How does a binder grip a surface where greasy side chains and exposed strand backbone lie among charged lysines? It has to cover the nonpolar parts without burying polar groups that lack partners. A nanobody faces this problem on large ribosomal subunit protein uL14 from Ehrlichia chaffeensis.

Target: MIQKNTLLDVADNSGARKVLCIGLLNGKKSASVGDVIVVSTKLITPRGKVSKGKVYKAVIVRVKKAVRRLDGSVIKFSSNAVVLINDQGDPLGTRVFGPIKKLPFGLFSKVMSLAVEVL

Starting nanobody: EVQLVESGGGLVQAGGSLRLFCAASGFTFEDSFIAWLRQAPGKRREWVATILHGDITVYADSVKDRFTISRDNAKNTVSLQMNSLKPEDTAIYFCARAKDEQNWDTVEGMDYWGQGTQVTVSS

Predicted starting complex, target first:
């Protein structure tokens, strides 16, 4: 579960490496895979598409806490990770790194198309 | 001296629209997070909307899709466009500055406040 002040990895090539959750856009006290959050960049690469200390929207694509799938199986990731997105839900970067959890049908299709593995 | 001054309040029919303005001075405006909060008669002050730098806007569920917060850095103003007003929206509306990036959607997260402007929505 992701809440305010959770530090997350970034699973894209936007230039952000670590981001801090500063707000939730799901109306709840916590967020998980498929939820959009507001993040502040804390660690970036030089010459990336993002600036340090700036605010972005992001979709959660991996969580450490176990996630139950429709078939009853359970998956866990080794880290909490996001992909930075624009207002349309499209990724800011051009690549998505590592496996991601399947996102809600009809949402974030561009993010999923850039992932090599969707679980 | 940090100052926030609200204006634009008044009486409006249910279903109507009203635009509030907040004039800011005494601080670096474009780097600030500015919020609108409101206090209905007999109730606690509640958060309504915040505009973050980079033009990201966040709204309380009760006003989402009806209210629009915006800023004009050239004029050092924040505005709140309120559409489809309901009697429940009747309150004193306050403009406030968030003290940090984590606490921009709570009453406790505000370090400077305006004096408020009254909005009354008649049925």
């Amino acid at each position: 579960m992701i809440q305010k002040n959770t530090l997350l990895d970034v699973a894209d090539n936007s230039g952000a490496r670590k981001v801090l959750c500063i707000g939730l856009l799901n109306g709840k006290k916590s967020a998980s895979v498929g939820d959009v959050i507001v993040v502040s960049t804390k660690l970036i690469t030089p010459r990336g598409k993002v600036s340090k200390g700036k605010v972005y929207k992001a979709v959660i694509v991996r969580v450490k806490k176990a996630v139950r799938r429709l078939d009853g199986s359970v998956i866990k990731f080794s880290s909490n990770a996001v992909v930075l997105i624009n207002d349309q839900g499209d990724p800011l970067g051009t690549r998505v790194f590592g496996p991601i959890k399947k996102l809600p049908f009809g949402l974030f299709s561009k993010v999923m198309s850039l992932a090599v593995e969707v679980l | 001296e940090v100052q926030l001054v609200e204006s634009g309040g008044g009486l409006v029919q249910a279903g109507g629209s009203l635009r509030l303005f907040c004039a800011a001075s005494g601080f670096t405006f474009e780097d600030s997070f500015i919020a609108w909060l409101r206090q209905a008669p007999g109730k606690r002050r509640e958060w309504v909307a915040t505009i973050l730098h980079g033009d990201i806007t966040v709204y309380a569920d009760s006003v989402k899709d009806r209210f629009t917060i915006s800023r004009d850095n050239a004029k050092n103003t924040v505005s709140l466009q309120m559409n489809s007003l309901k009697p429940e929206d009747t309150a004193i509306y306050f403009c406030a500055r968030a003290k940090d990036e984590q606490n921009w959607d709570t009453v406790e997260g505000m370090d400077y406040w305006g004096q408020g402007t009254q909005v009354t929505v008649s049925s």

The structures here are modeled, so every effect on binding is a prediction rather than a measurement. Numbering runs sequentially along each chain, with no antibody scheme. Each mutant makes one swap in the working design, the best nanobody so far, and residues belong to the nanobody unless marked as the target's.

Problem. I56, in CDR2, rests against target V55, Y56 and K57. Is the I56L mutant a weaker or stronger partner for the target?

Solution. Far weaker, it is predicted. No reliable pose emerges. Leucine is the same size as isoleucine, so the position of the branch may matter.

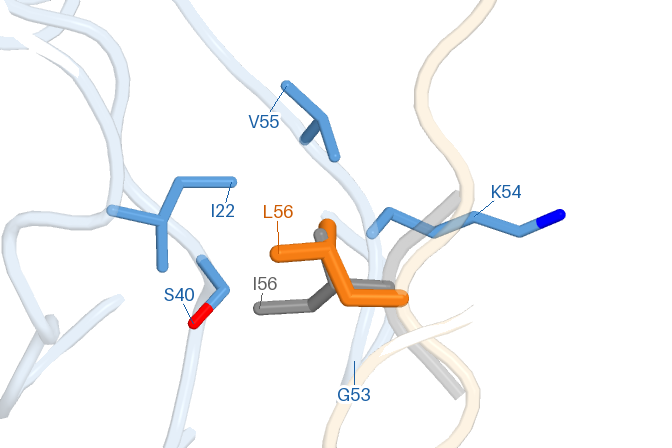
I56L near target I22, K54 and V55, with the old binder laid onto the new pose, the old side chain gray, the new one orange and target residues blue. Only one of the repeated predictions is pictured each time, with dashes for its possible hydrogen bonds; the discussion ignores those that don't recur across predictions.

Problem. E101, in CDR3, touches target I22, hydrogen-bonds to target S40 and forms a salt bridge with target K42. Claim: E101F makes a better binder. Agree or disagree?

Solution. Disagree; predicted binding is far worse, and the placement is uncertain. A bulky ring probably suits these polar partners poorly.

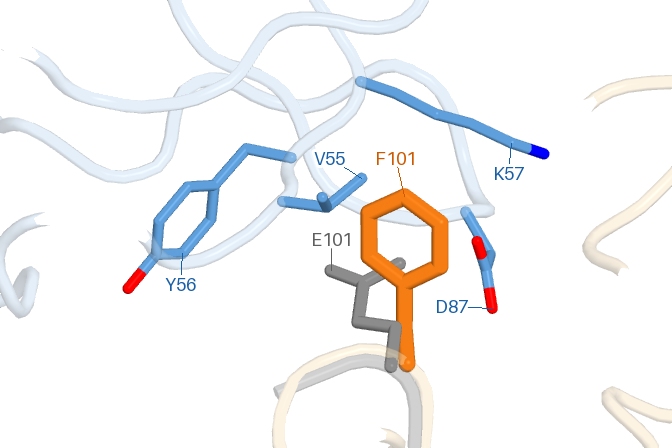
E101F, with the old binder laid onto the new pose, near target V55, Y56, K57 and D87.

Problem. V58, in CDR2, leans on target L25. Does V58Q represent an improvement in binding?

Solution. No, a predicted regression. The model finds no dependable pose, perhaps because a polar amide is a poor neighbor for leucine.

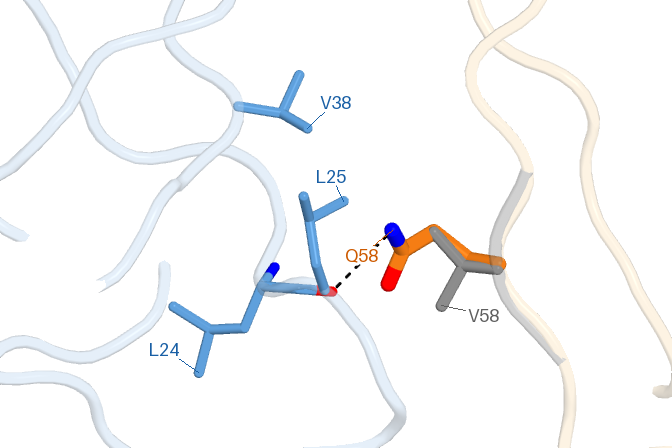
V58Q, with the old binder laid onto the new pose, near target L24, L25 and V38.

Problem. I56 lies along target V55, Y56 and K57. Does I56W improve complementarity there?

Solution. No, modeled binding worsens greatly. The new contacts are uncertain, but the indole may be too large for this spot.

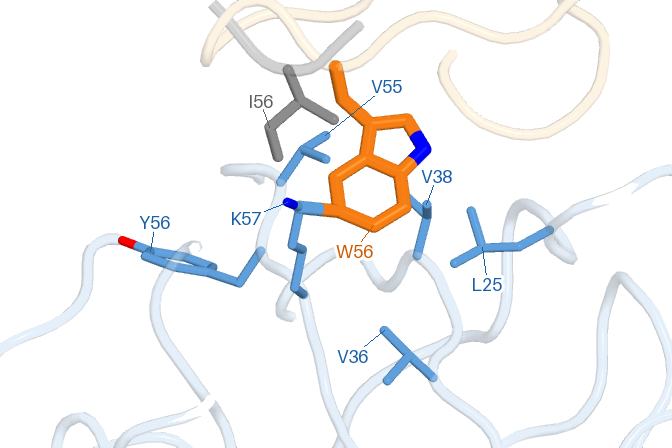
I56W with target L25, V38, V55 and K57.

Problem. W104, in CDR3, covers target I22 and G23 and hydrogen-bonds to that isoleucine's backbone. Would W104F bind any differently from the working design?

Solution. Yes, far more weakly in the prediction, with no settled pose. Phenylalanine is smaller and lacks the indole NH, and either loss could be responsible.

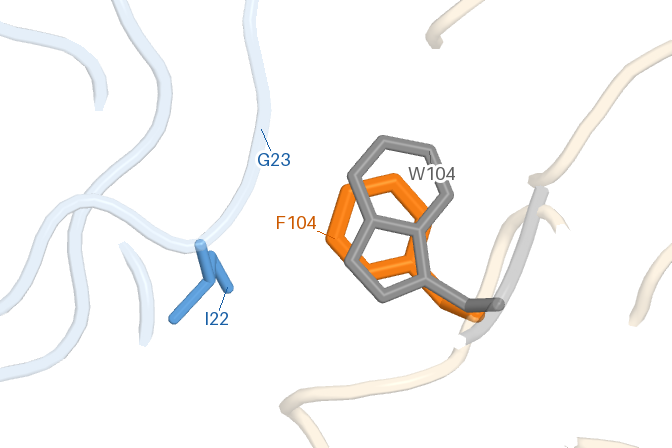
W104F with target I22 and G23.

Problem. H53, in CDR2, sits against target K54 and V55. Is the H53L mutant a weaker or stronger partner?

Solution. Much weaker, as computed. The nanobody cannot be placed reliably, which suggests that this position needs a polar group or a flatter shape.

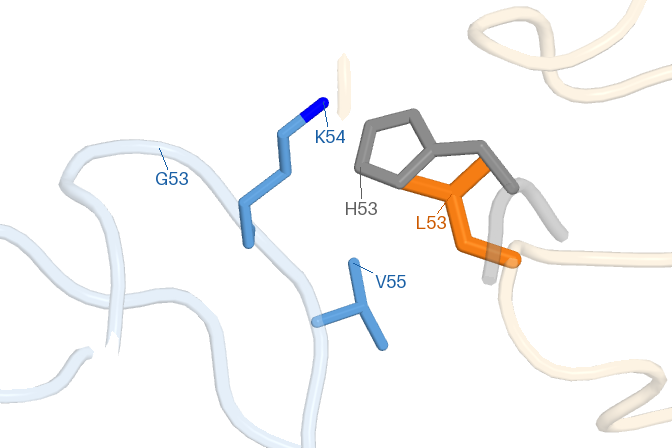
H53L with target G53, K54 and V55.

Problem. I56M replaces the branched side chain on target V55, Y56 and K57 with a flexible one. Claim: this mutant binds better. Agree or disagree?

Solution. Disagree; it is predicted to bind far worse, and its pose is unresolved. Hydrophobicity alone seems insufficient at position 56.

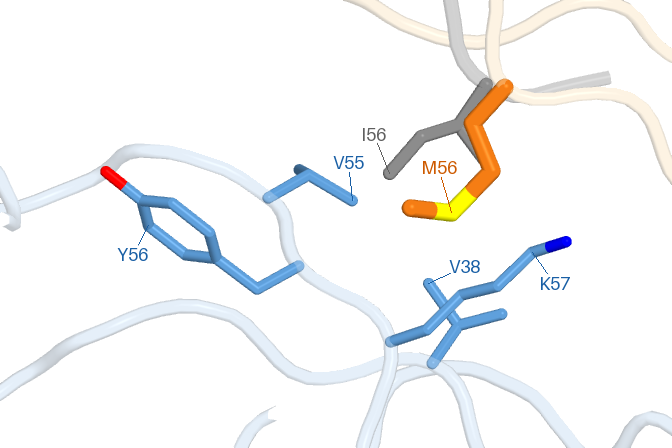
I56M with target V38, V55, Y56 and K57.

Problem. E101Q neutralizes the side chain that meets target I22, S40 and K42. Is that an improvement?

Solution. No; predicted binding is about the same, and E101 stays. Q101 only grazes target I22, S40 and G53, while F33 gains contact with target I22 and W104 with target K4. These gains may offset the lost bonds, or the salt bridge may contribute little.

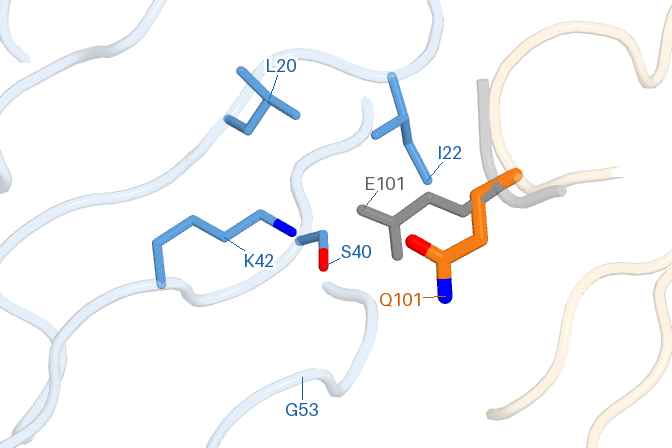
E101Q with target I22, S40, K42 and G53.

Problem. L52, in CDR2, just brushes target V38 and V55. Does L52Y improve complementarity?

Solution. No, computed binding worsens sharply, and no trustworthy pose results. There may be too little room for a tyrosine ring.

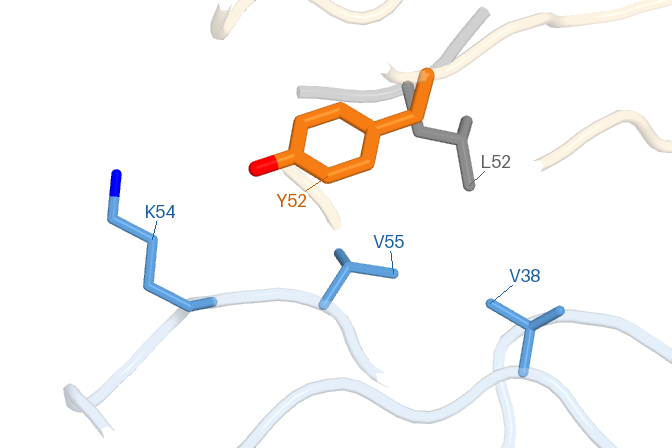
L52Y with target V38, K54 and V55.

Problem. Q102, in CDR3, makes a backbone hydrogen bond to target K4. Would Q102L bind any differently?

Solution. Yes, far more strongly by prediction, and it becomes the working design. L102 keeps the bond and nestles against target N5 and I22, probably burying nonpolar surface better than glutamine does. In CDR1, D31 gains a salt bridge with target K54 and F33 meets target I22 and V55, while V58 in CDR2 leaves target L25.

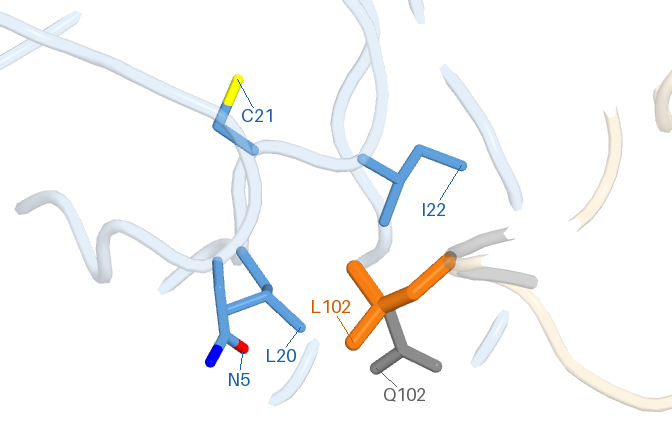
Q102L with target N5, L20, C21 and I22.

Problem. H53N puts a small amide where histidine touches target K54 and V55. Is this mutant a weaker or stronger partner?

Solution. Slightly stronger, the model suggests, and the swap is kept. N53 retains both contacts and adds hydrogen bonds to the backbone of target G53 and V55. Those bonds, which a leucine side chain cannot make, plausibly explain the small gain.

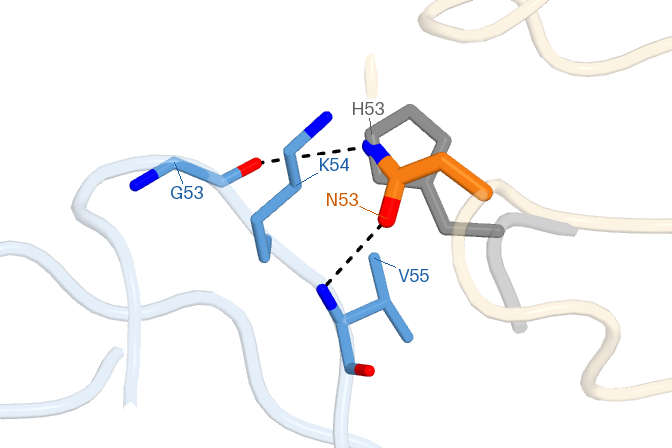
H53N with target G53, K54 and V55.

Problem. L102 touches target N5 and I22 and bonds through its backbone to target K4. Claim: L102I binds better. Agree or disagree?

Solution. Disagree; it is predicted to be about equal, so leucine stays. I102 makes the same contacts, W104 gains target G23, and N53 loses its bond to target G53. Either aliphatic shape appears to fit.

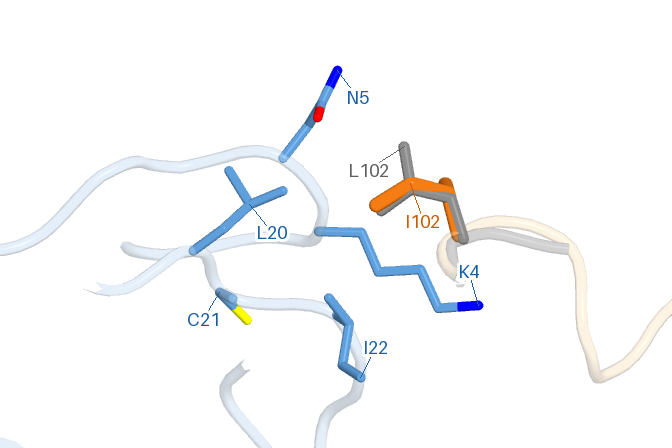
L102I with target K4, N5 and I22.

Problem. L102D places a carboxylate where leucine meets target K4, N5 and I22. Does it improve binding?

Solution. No, it is a large predicted regression, with no clear pose. Despite the nearby lysine, stripping water from a charge beside target I22 is probably costly.

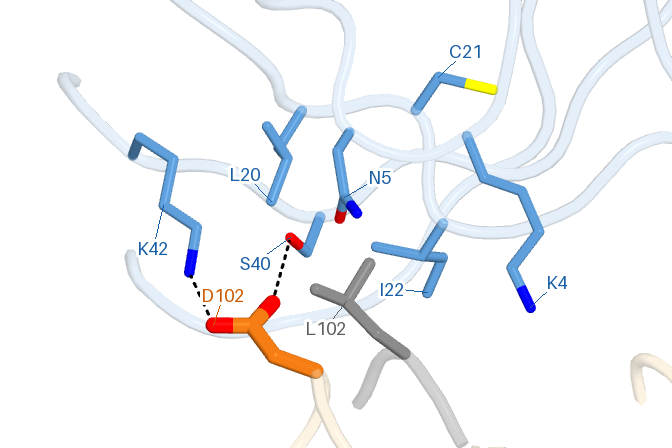
L102D with target K4, N5, I22 and K42.

Problem. L52 now rests on target V55. Does L52V improve complementarity?

Solution. No, modeled binding is essentially unchanged, and L52 stays. V52 still reaches target V55 and W104 gains target G23, while N53 loses its contacts with target K54 and V55, including a backbone bond. A smaller aliphatic residue seems tolerable here.

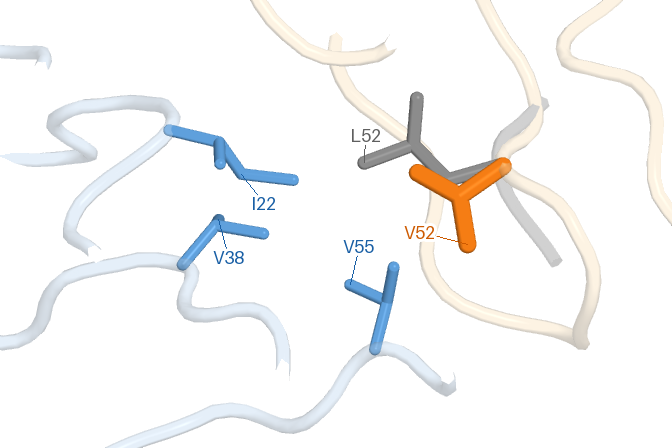
L52V with target I22, V38 and V55.

Problem. In the working design, V58 again touches target L25. Would V58F bind any differently?

Solution. Yes, it is expected to bind more strongly, and the swap is carried forward. F58 spans target G23, L25 and V38, although L52 and I56 lose contact with target V55, and N53 with target K54. The ring likely covers more of this nonpolar patch, where glycine leaves room.

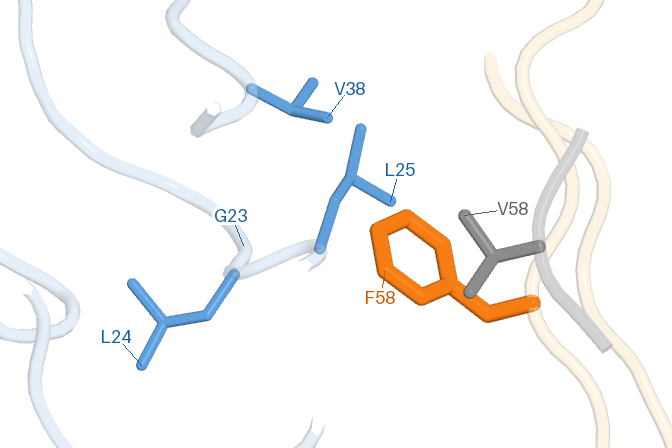
V58F with target G23, L24, L25 and V38.

Problem. With F58 in place, I56 contacts target V38 and K57. Does I56M make a weaker or stronger partner in this setting?

Solution. Weaker, by prediction. M56 touches target V38, V55, Y56 and K57, and L52 regains target V55, but F58 loses target G23. The wider contact does not explain the decline; ordering a flexible methionine may carry a cost.

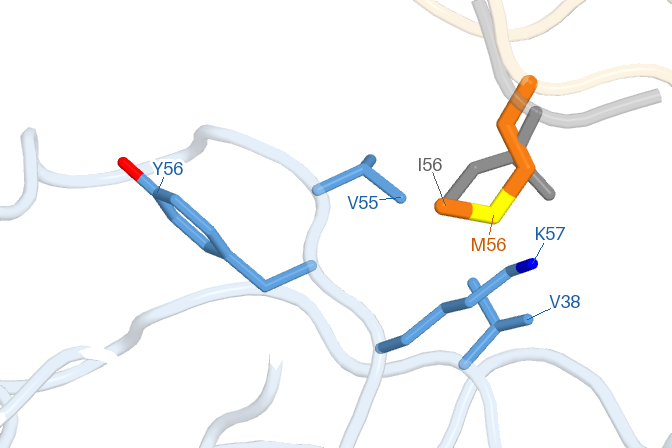
I56M with target V38, V55, Y56 and K57.

Problem. E101 still touches target I22 and bonds to target S40 and K42. Claim: E101T binds better. Agree or disagree?

Solution. Disagree; computed binding is worse. T101 only skims target I22 and S40, L102 gains side contact with target K4, and F58 loses target V38. Since glutamine is tolerated in an earlier design, threonine's short, branched shape may matter more than its lack of charge.

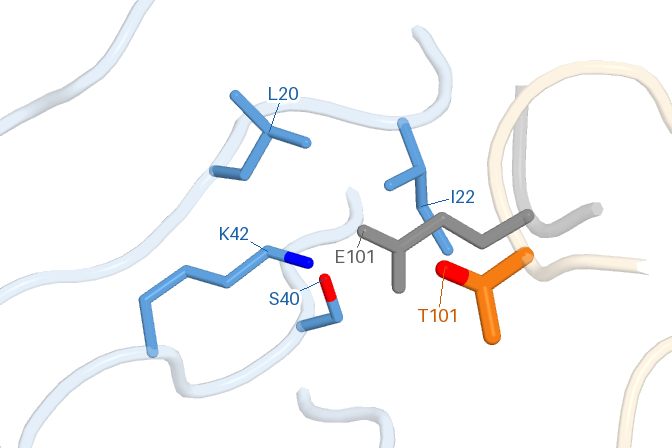
E101T with target L20, I22, S40 and K42.

Problem. G54, in CDR2, scarcely reaches target V55. Does G54Y represent an improvement?

Solution. No; predicted binding is neither better nor worse, and glycine stays. Y54 lies against target K54 and V55, but F58 loses target V38, so the changes may cancel.

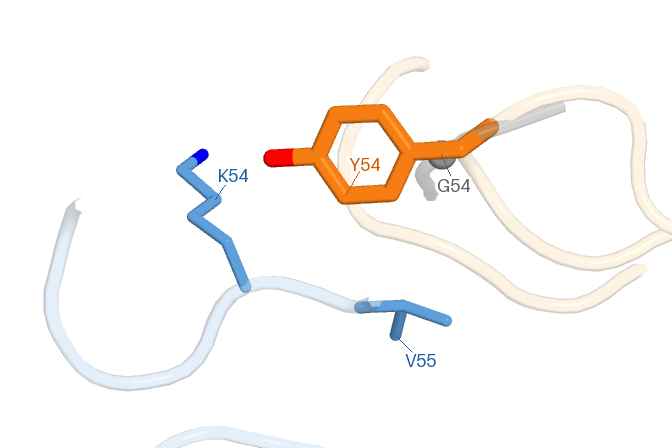
G54Y with target K54 and V55.

The best design overall is H53N/V58F/Q102L. It is predicted to bind far better than the starting nanobody, and its interface is modeled with confidence.

Final nanobody: EVQLVESGGGLVQAGGSLRLFCAASGFTFEDSFIAWLRQAPGKRREWVATILNGDITFYADSVKDRFTISRDNAKNTVSLQMNSLKPEDTAIYFCARAKDELNWDTVEGMDYWGQGTQVTVSS

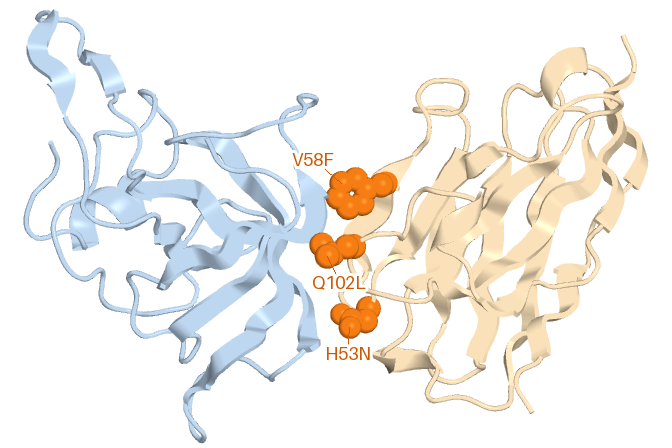
The whole final complex, with the target pale blue, the nanobody pale orange and the side chains that differ from the start as orange spheres.

The predictions favor a binder that covers the target's nonpolar strand residues with well-fitted side chains. The largest gain comes from leucine at 102, against target N5 and I22, where isoleucine does about as well. Phenylalanine at 58 suits target G23, L25 and V38, while F33 covers target I22 and V55. At 56, against target V38 and K57, isoleucine is favored over leucine, methionine and tryptophan.

Polar contacts surround this core. W104 bonds to the backbone of target I22, D105 pairs with target K4, and E101 reaches target S40 and K42, though the similarly long glutamine is tolerated. Asparagine is slightly favored at 53, although the final model retains only its contact with target V55, without the backbone bonds.

The predictions disfavor aspartate at 102, glutamine at 58, leucine at 53, tyrosine at 52, phenylalanine at 104, and phenylalanine or threonine at 101. Extra bulk or extra contacts are not enough: each side chain needs a shape and polarity that match the patch beneath it.